# Interface mutations in a minibinder against bacterial tRNA-specific adenosine deaminase

Target, bacterial tRNA-specific adenosine deaminase: MPLHSPPPLNWRSLMDVAFGQACKAAQIGEIPVGAALFTLTGELIAQAHNQPIGLHDPTGHAEILCLRKAATTVQNYRLKDTILAVTLEPCIMCTGALIHARVAGVVIGALDKRTGAMLSNLDGAKLSFSNHHMWTISGVMENECSSILKRFFLNKRNKQQK

Starting design, an 87-residue minibinder: GRKEIEKFLNRLAKKMKKNGFSDDQIETARNIMAFIALYFGMSIKDMEKIFQKYPKGEQFKQFMEALHKAFDKRLKKADEAEEKANQ

Here is the predicted structure of the unmutated complex.
Amino acid sequence: MPLHSPPPLNWRSLMDVAFGQACKAAQIGEIPVGAALFTLTGELIAQAHNQPIGLHDPTGHAEILCLRKAATTVQNYRLKDTILAVTLEPCIMCTGALIHARVAGVVIGALDKRTGAMLSNLDGAKLSFSNHHMWTISGVMENECSSILKRFFLNKRNKQQK
Amino acid sequence: GRKEIEKFLNRLAKKMKKNGFSDDQIETARNIMAFIALYFGMSIKDMEKIFQKYPKGEQFKQFMEALHKAFDKRLKKADEAEEKANQ
Repeated sequence: MPLHSPPPLNWRSLMDVAFGQACKAAQIGEIPVGAALFTLTGELIAQAHNQPIGLHDPTGHAEILCLRKAATTVQNYRLKDTILAVTLEPCIMCTGALIHARVAGVVIGALDKRTGAMLSNLDGAKLSFSNHHMWTISGVMENECSSILKRFFLNKRNKQQK
Repeated sequence: GRKEIEKFLNRLAKKMKKNGFSDDQIETARNIMAFIALYFGMSIKDMEKIFQKYPKGEQFKQFMEALHKAFDKRLKKADEAEEKANQ
């Protein structure tokens, strides 16, 4: 039986790794979203940041790249009994990838009112037609995760106006 | 500026490795410190103080807690300035 409730972990510690990846994305001009995948006991499996521009890949979101790295490391596309920490709420594409990977739970920094598909626009973790459900925790380092996006877009707009 | 911050972070990363921080820990800390320094004005002195308090790899959790305290303080300042500007 998959775990239906979150284990007693320090969620901020997990989000720190994802947030560090978001910071890295910002430094190279990518929209600053970071992700990290952990075991149920909090050991890091993989981490990645958003880089669709650098990879020329419209699916090059932090979550997708993180899942790919993890799957390669464990040599299995099923990533059961894992926790994804992500600085911005997953979109519908990434929510579907998390379902296919059988991720147990998702720890979310900031919500995405526009395209977020787990809490904001859709209950993507608990779709009625899906044979796999995930628990979610949101608001972990929410201010930091929101601020990195706000500052990135403010800096991009200021550079274009100069 | 940015060049001075990057030079400091390169030196700090070498010290952290010598003191038992893992490569993943160093990467996480470096990325966060660079962001706070560039976007929120955390000084090289501030970053050095945090390292001097928690210089050993075993202290990584405390190092990160101190780093987040410094960031939260700057976020509160930015929020207060934004509120005054909107009045």

The site was mostly helical. Binder helix 2 lay against the target stretch from Asp16 to Gln27 and also reached target Leu44, in a loop, and Ile148, Arg151 and Asn155. Binder helix 4 met target Asp16 and Phe19 and continued along Glu144, Ser147 and Lys150.

All structures and binding outcomes described here were predicted computationally, and none was measured. In each round, mutations were made on the running best and the variant was compared with it.

## Round 1. E27H and A34G

Here E27H and A34G together raised predicted binding. In binder helix 2, Glu27 had formed a hydrogen bond with target Gln21 and a salt bridge with target Lys24, and His27 kept only the hydrogen bond. Binder position 34 only grazed target Gln27, whether as alanine or glycine.

Elsewhere, binder Leu38 and Tyr39 gained packing against target Gln27 and Ala26, respectively, and binder Asp79 formed a salt bridge with target Arg151. The helix may have settled differently, but this round could not separate the two mutations. Both were carried forward.

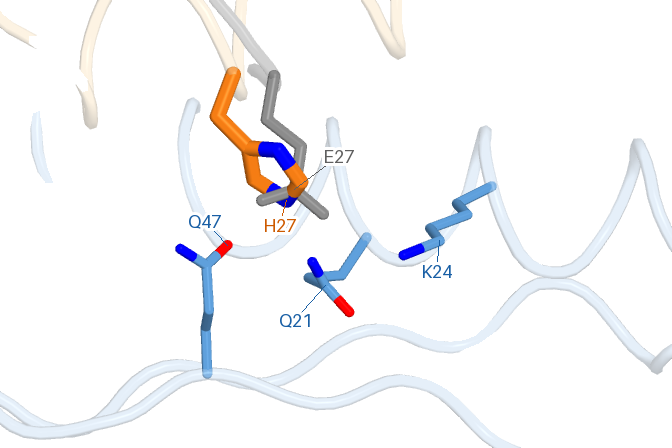
E27H, with the old side chain in gray, the new one in orange, and target Gln21, Lys24 and Gln47 in blue. These views use one predicted model apiece and draw its polar contacts as dashes; the text counts only contacts that most of the models share.

## Round 2. Y39P

Predicted affinity following Y39P decreased sharply relative to the running best. Binder Tyr39, in helix 2, had rested against target Ala26 and hydrogen-bonded to its backbone, whereas the proline variant could not be placed reliably. Proline lacks a backbone NH and tends to disrupt helices, which may have compounded the loss of the ring. Tyr39 was retained.

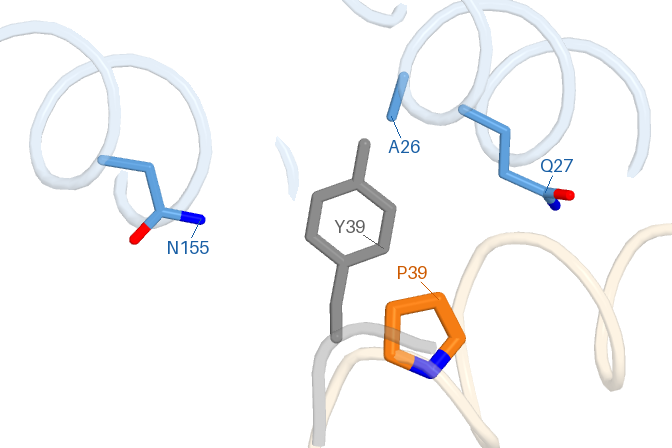
Y39P, laid onto the earlier design's pose, with target Ala26, Gln27 and Asn155.

## Round 3. T28M

T28M was flagged for a large predicted loss of affinity. Binder Thr28, in helix 2, had sat against target Asp16, and with methionine no dependable binding arrangement emerged. The longer side chain may not have fitted, although there were no contacts to confirm this. The mutation was discarded.

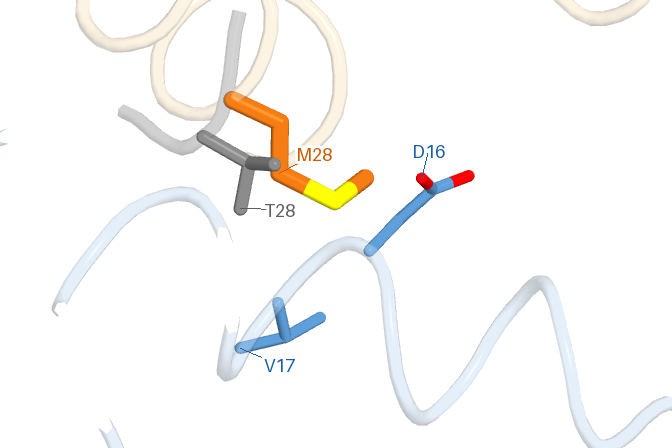
T28M beside target Asp16 and Val17.

## Round 4. D24S

For D24S, the direction of predicted binding was downward. Binder Asp24, in helix 2, had packed against target Leu44, while Ser24 only brushed target Leu44 and Gln47. Serine was probably too short to keep up the contact with the loop, and Asp24 stayed.

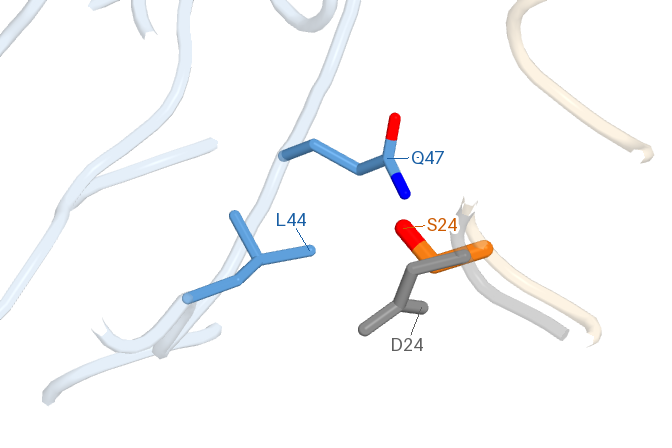
D24S with target Leu44 and Gln47.

## Round 5. Y39F

With Y39F, the binder's modelled hold on the target tightened. Removing the hydroxyl ended the hydrogen bond to the backbone of target Ala26, but Phe39 lay against both Ala26 and Gln27 of the target. Taken with the proline result, this suggested that the ring was the useful part, and that it could sit more favorably without a polar group to satisfy. Y39F joined the running best.

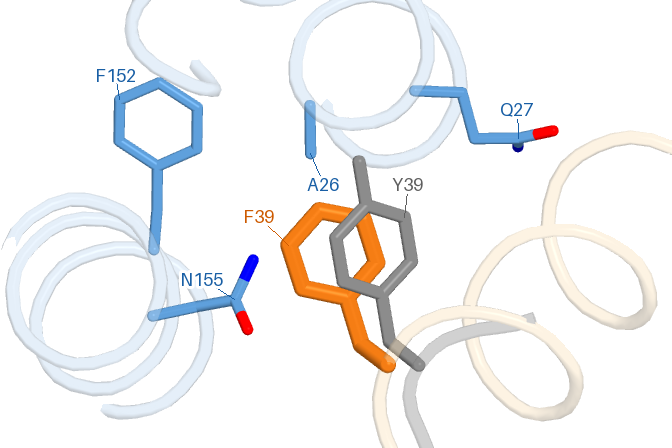
Y39F among target Ala26, Gln27, Phe152 and Asn155.

## Round 6. M64I

On introducing M64I, predicted binding went down steeply. Binder Met64, in helix 4, had packed against target Asp16. Ile64 scarcely reached that residue, and binder His68 also lost its packing there. Although both side chains are hydrophobic, the shorter, β-branched isoleucine apparently could not match the reach and flexibility of methionine. Met64 was kept.

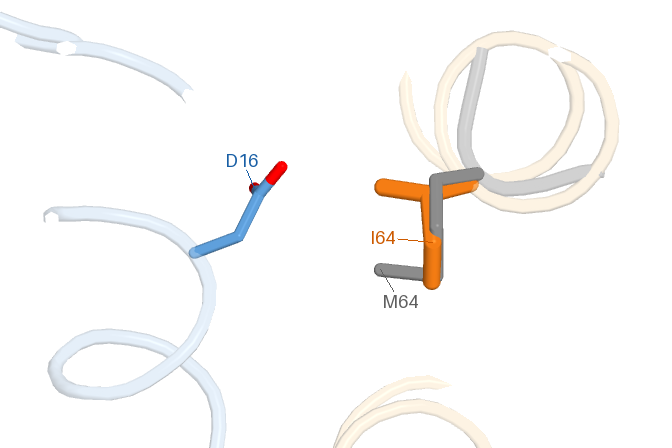
M64I next to target Asp16.

## Round 7. F35Y

Here F35Y kept predicted binding about steady. In binder helix 2, both rings lay against target Cys23, Ala26 and Ile148. This nonpolar patch seemed to accept either aromatic residue, with no evident benefit from the added hydroxyl. The running best kept Phe35.

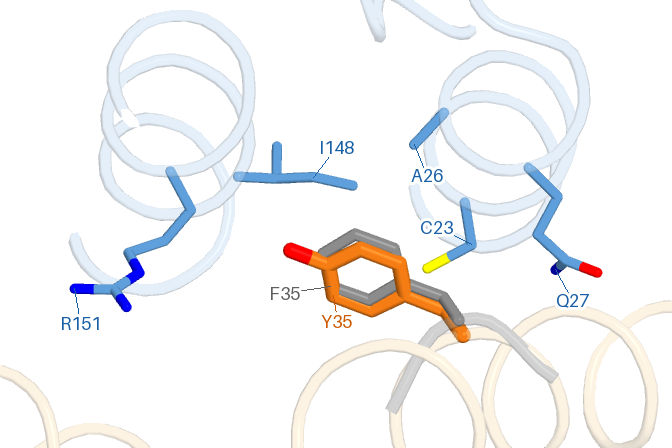
F35Y with target Cys23, Ala26, Gln27, Ile148 and Arg151.

## Round 8. N31G

Computed affinity following N31G was roughly maintained against the running best. Binder Asn31, in helix 2, had packed against target Gly20 and Lys24 and made a backbone hydrogen bond to target Gln27. Gly31 kept only that bond, and binder His27 lost its hydrogen bond to target Gln21. The lost contacts appeared to contribute little on balance, but the mutation was not adopted.

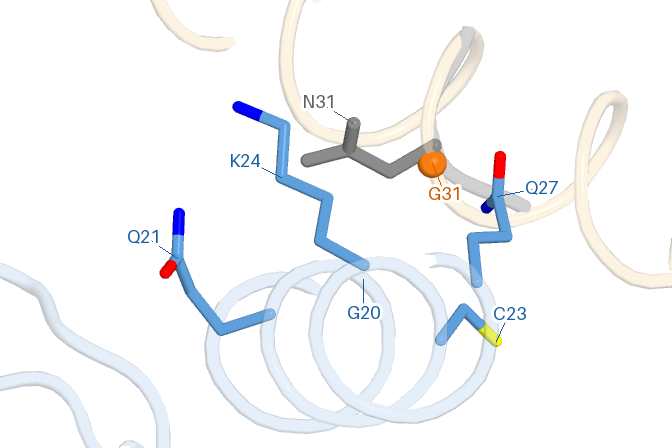
N31G facing target Gly20, Gln21, Cys23, Lys24 and Gln27.

## Round 9. L75W

The prediction for L75W indicated a large affinity loss. In binder helix 4, leucine and tryptophan both contacted target Ser147. The changes centered on target Arg151, which lost its salt bridge with binder Asp79 and gained packing and a backbone hydrogen bond with binder Phe39. The bulky indole may have forced a less favorable arrangement around the arginine. Leu75 remained.

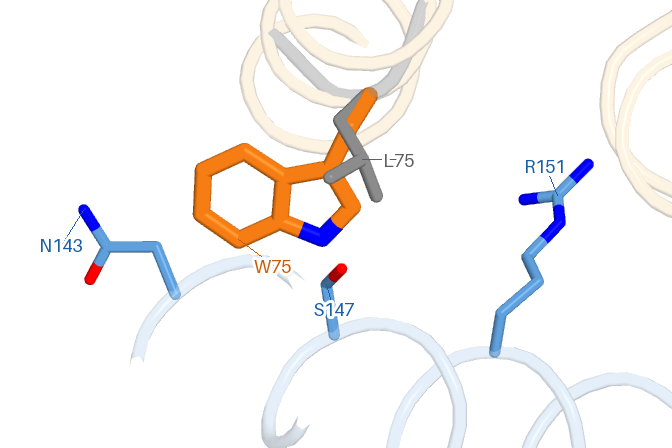
L75W near target Asn143, Ser147 and Arg151.

## Round 10. F40L

For F40L, predicted binding moved upward. Binder position 40, in helix 2, packed against target Arg151 before and after, so the contacts did not explain the gain. A smaller aliphatic side chain may simply have fitted better beside the arginine. F40L was carried forward.

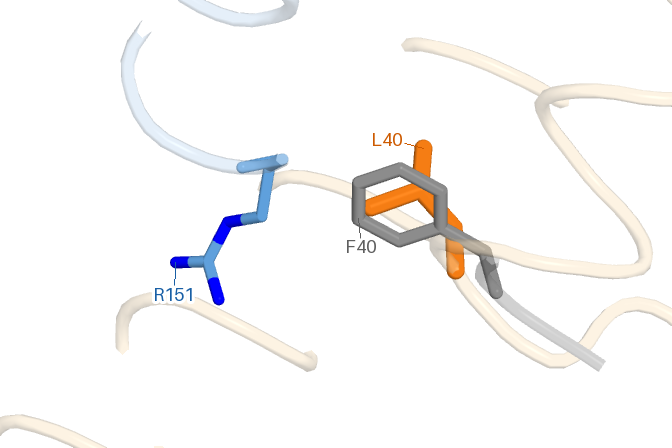
F40L alongside target Arg151.

## Round 11. F71L

With F71L, the binder's predicted hold loosened. Binder Phe71, in helix 4, had spanned target Phe19, Glu144 and Ile148, whereas Leu71 reached only Phe19. The broad ring was probably needed to bridge the two helical stretches of the site, and Phe71 was retained.

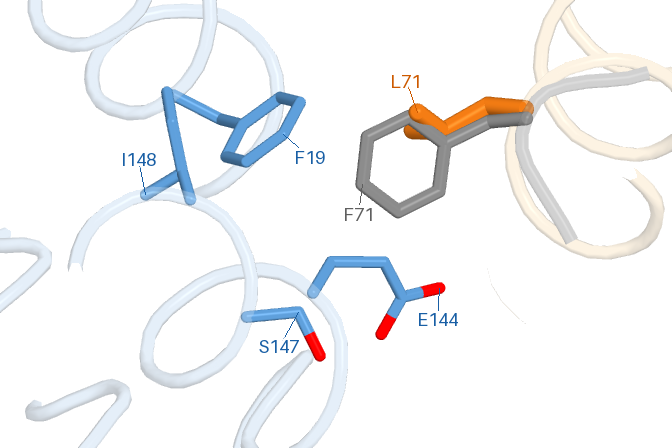
F71L with target Phe19, Glu144, Ser147 and Ile148.

## Round 12. H27E

After H27E, which restored the starting residue, predicted binding went up. By this stage binder His27 had no consistent contact with the target. Glu27 formed hydrogen bonds with target Gln21 and Gln47 and a salt bridge with target Lys24, so a flexible carboxylate seemed to suit this polar patch better than an imidazole ring. Glu27 entered the running best.

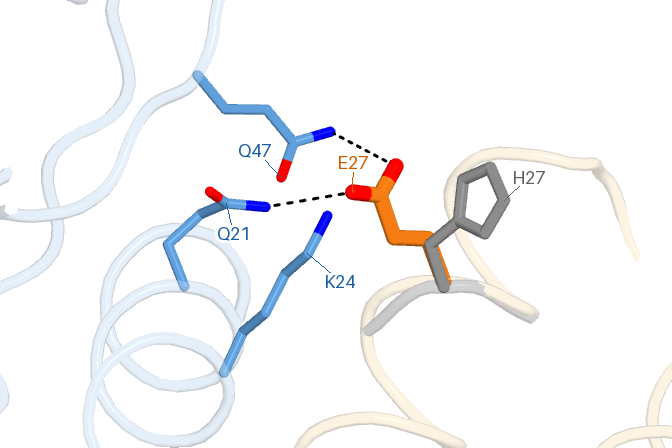
H27E facing target Gln21, Lys24 and Gln47.

## Round 13. A78W

Here A78W lowered computed binding. Binder Ala78, in helix 4, had made only marginal contact with target Arg151, and Trp78 packed against it. The added contact brought no benefit, possibly because the large ring crowded an arginine already engaged by other binder residues. Ala78 was kept.

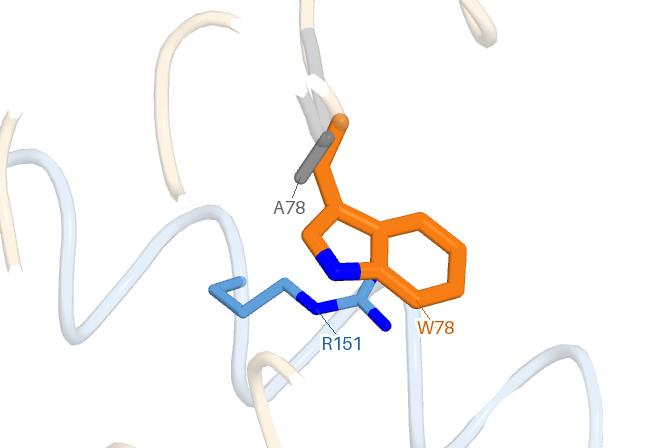
A78W beside target Arg151.

## Round 14. D24E and F35Q

Expected affinity following D24E and F35Q fell far below that of the running best. Binder Glu24 contacted target Leu44 as aspartate had. Binder Gln35 kept the contacts of Phe35 with target Cys23 and Ile148 but lost Ala26. Along the same helix, binder Leu38 lost its packing with target Gln27, binder Phe39 lost target Ala26 and Phe152, and binder Thr28 gained contact with target Asp16.

Placing a polar amide on a nonpolar patch was a plausible cause, but neither mutation was tested alone. Both were discarded.

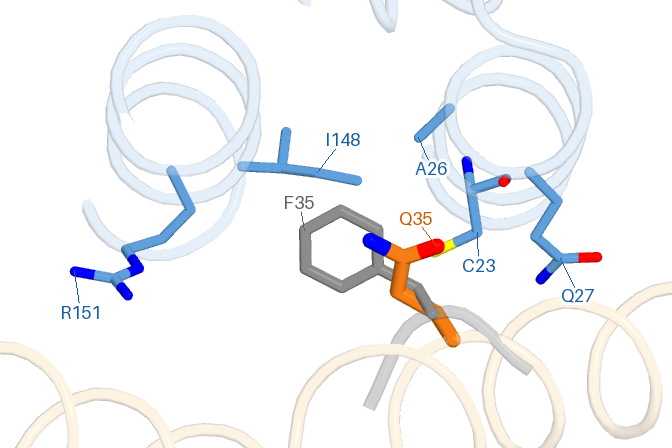
F35Q among target Cys23, Ala26, Gln27, Ile148 and Arg151.

## Round 15. G34A

G34A, a return to the starting residue, was flagged for a large drop in predicted affinity. Binder Gly34 had hardly touched target Gln27. Ala34 packed against it, while binder Leu38 and Phe39 lost their contacts with it and binder Phe71 gained contact with target Ser147.

Even a methyl group apparently kept target Gln27 from settling against the rest of helix 2. This single reversal supported A34G as the useful change in round 1, although it was made in a later background. Gly34 stayed.

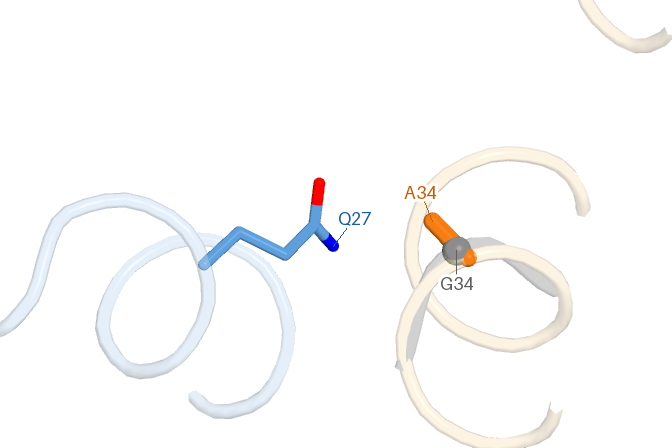
G34A next to target Gln27.

## Round 16. E27N

For E27N, predicted binding showed no clear shift. Binder Asn27 only skimmed target Gln21 and Gln47, giving up the hydrogen bonds of Glu27 to them and its salt bridge with target Lys24. Those interactions therefore seemed dispensable, and the gain in round 12 may have owed more to removing histidine than to forming them. The running best kept Glu27.

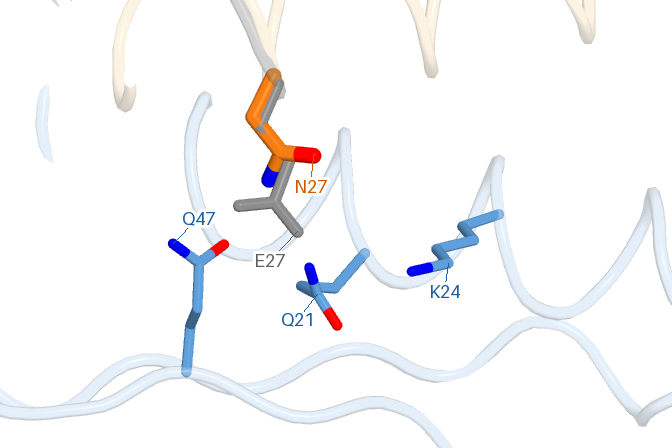
E27N with target Gln21, Lys24 and Gln47.

## The resulting design and the target's preferences

The overall best design was the variant from round 12: GRKEIEKFLNRLAKKMKKNGFSDDQIETARNIMGFIALFLGMSIKDMEKIFQKYPKGEQFKQFMEALHKAFDKRLKKADEAEEKANQ

It differed from the start by A34G, Y39F and F40L, all in helix 2. Its predicted binding was far better than that of the starting design, and its interface was modelled with confidence.

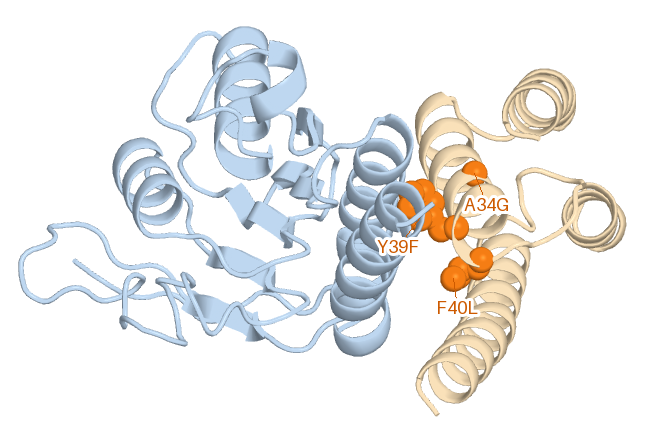
The whole final complex, with the target in pale blue, the binder in pale orange and the side chains that differ from the start as orange spheres.

In binder helix 2, the predictions favored aromatic rings and room for close packing. Phenylalanine or tyrosine at position 35 covered target Cys23, Ala26 and Ile148, and phenylalanine at 39 lay against target Ala26, Gln27, Phe152 and Asn155. Glycine at 34 appeared to let binder Leu38 and Phe39 reach target Gln27. Leucine was preferred to phenylalanine at 40, beside target Arg151, and aspartate to serine at 24, beside target Leu44.

In binder helix 4, they favored side chains with enough reach: methionine at 64 against target Asp16, and phenylalanine at 71 across target Phe19, Glu144 and Ile148. Binder Leu75 and Ala78 were preferred to tryptophan near target Arg151, which formed salt bridges with binder Asp79 and Glu82. Some polar contacts in helix 2 mattered less, since binder position 27 tolerated asparagine and position 31 tolerated glycine.

The predictions disfavored added bulk at binder positions 28, 34, 75 and 78, proline at 39, histidine at 27, shorter side chains at 24, 64 and 71, and the combination of D24E with F35Q. Overall, they appeared to reward a side chain's fit to the available space more than additional contacts or hydrogen bonds.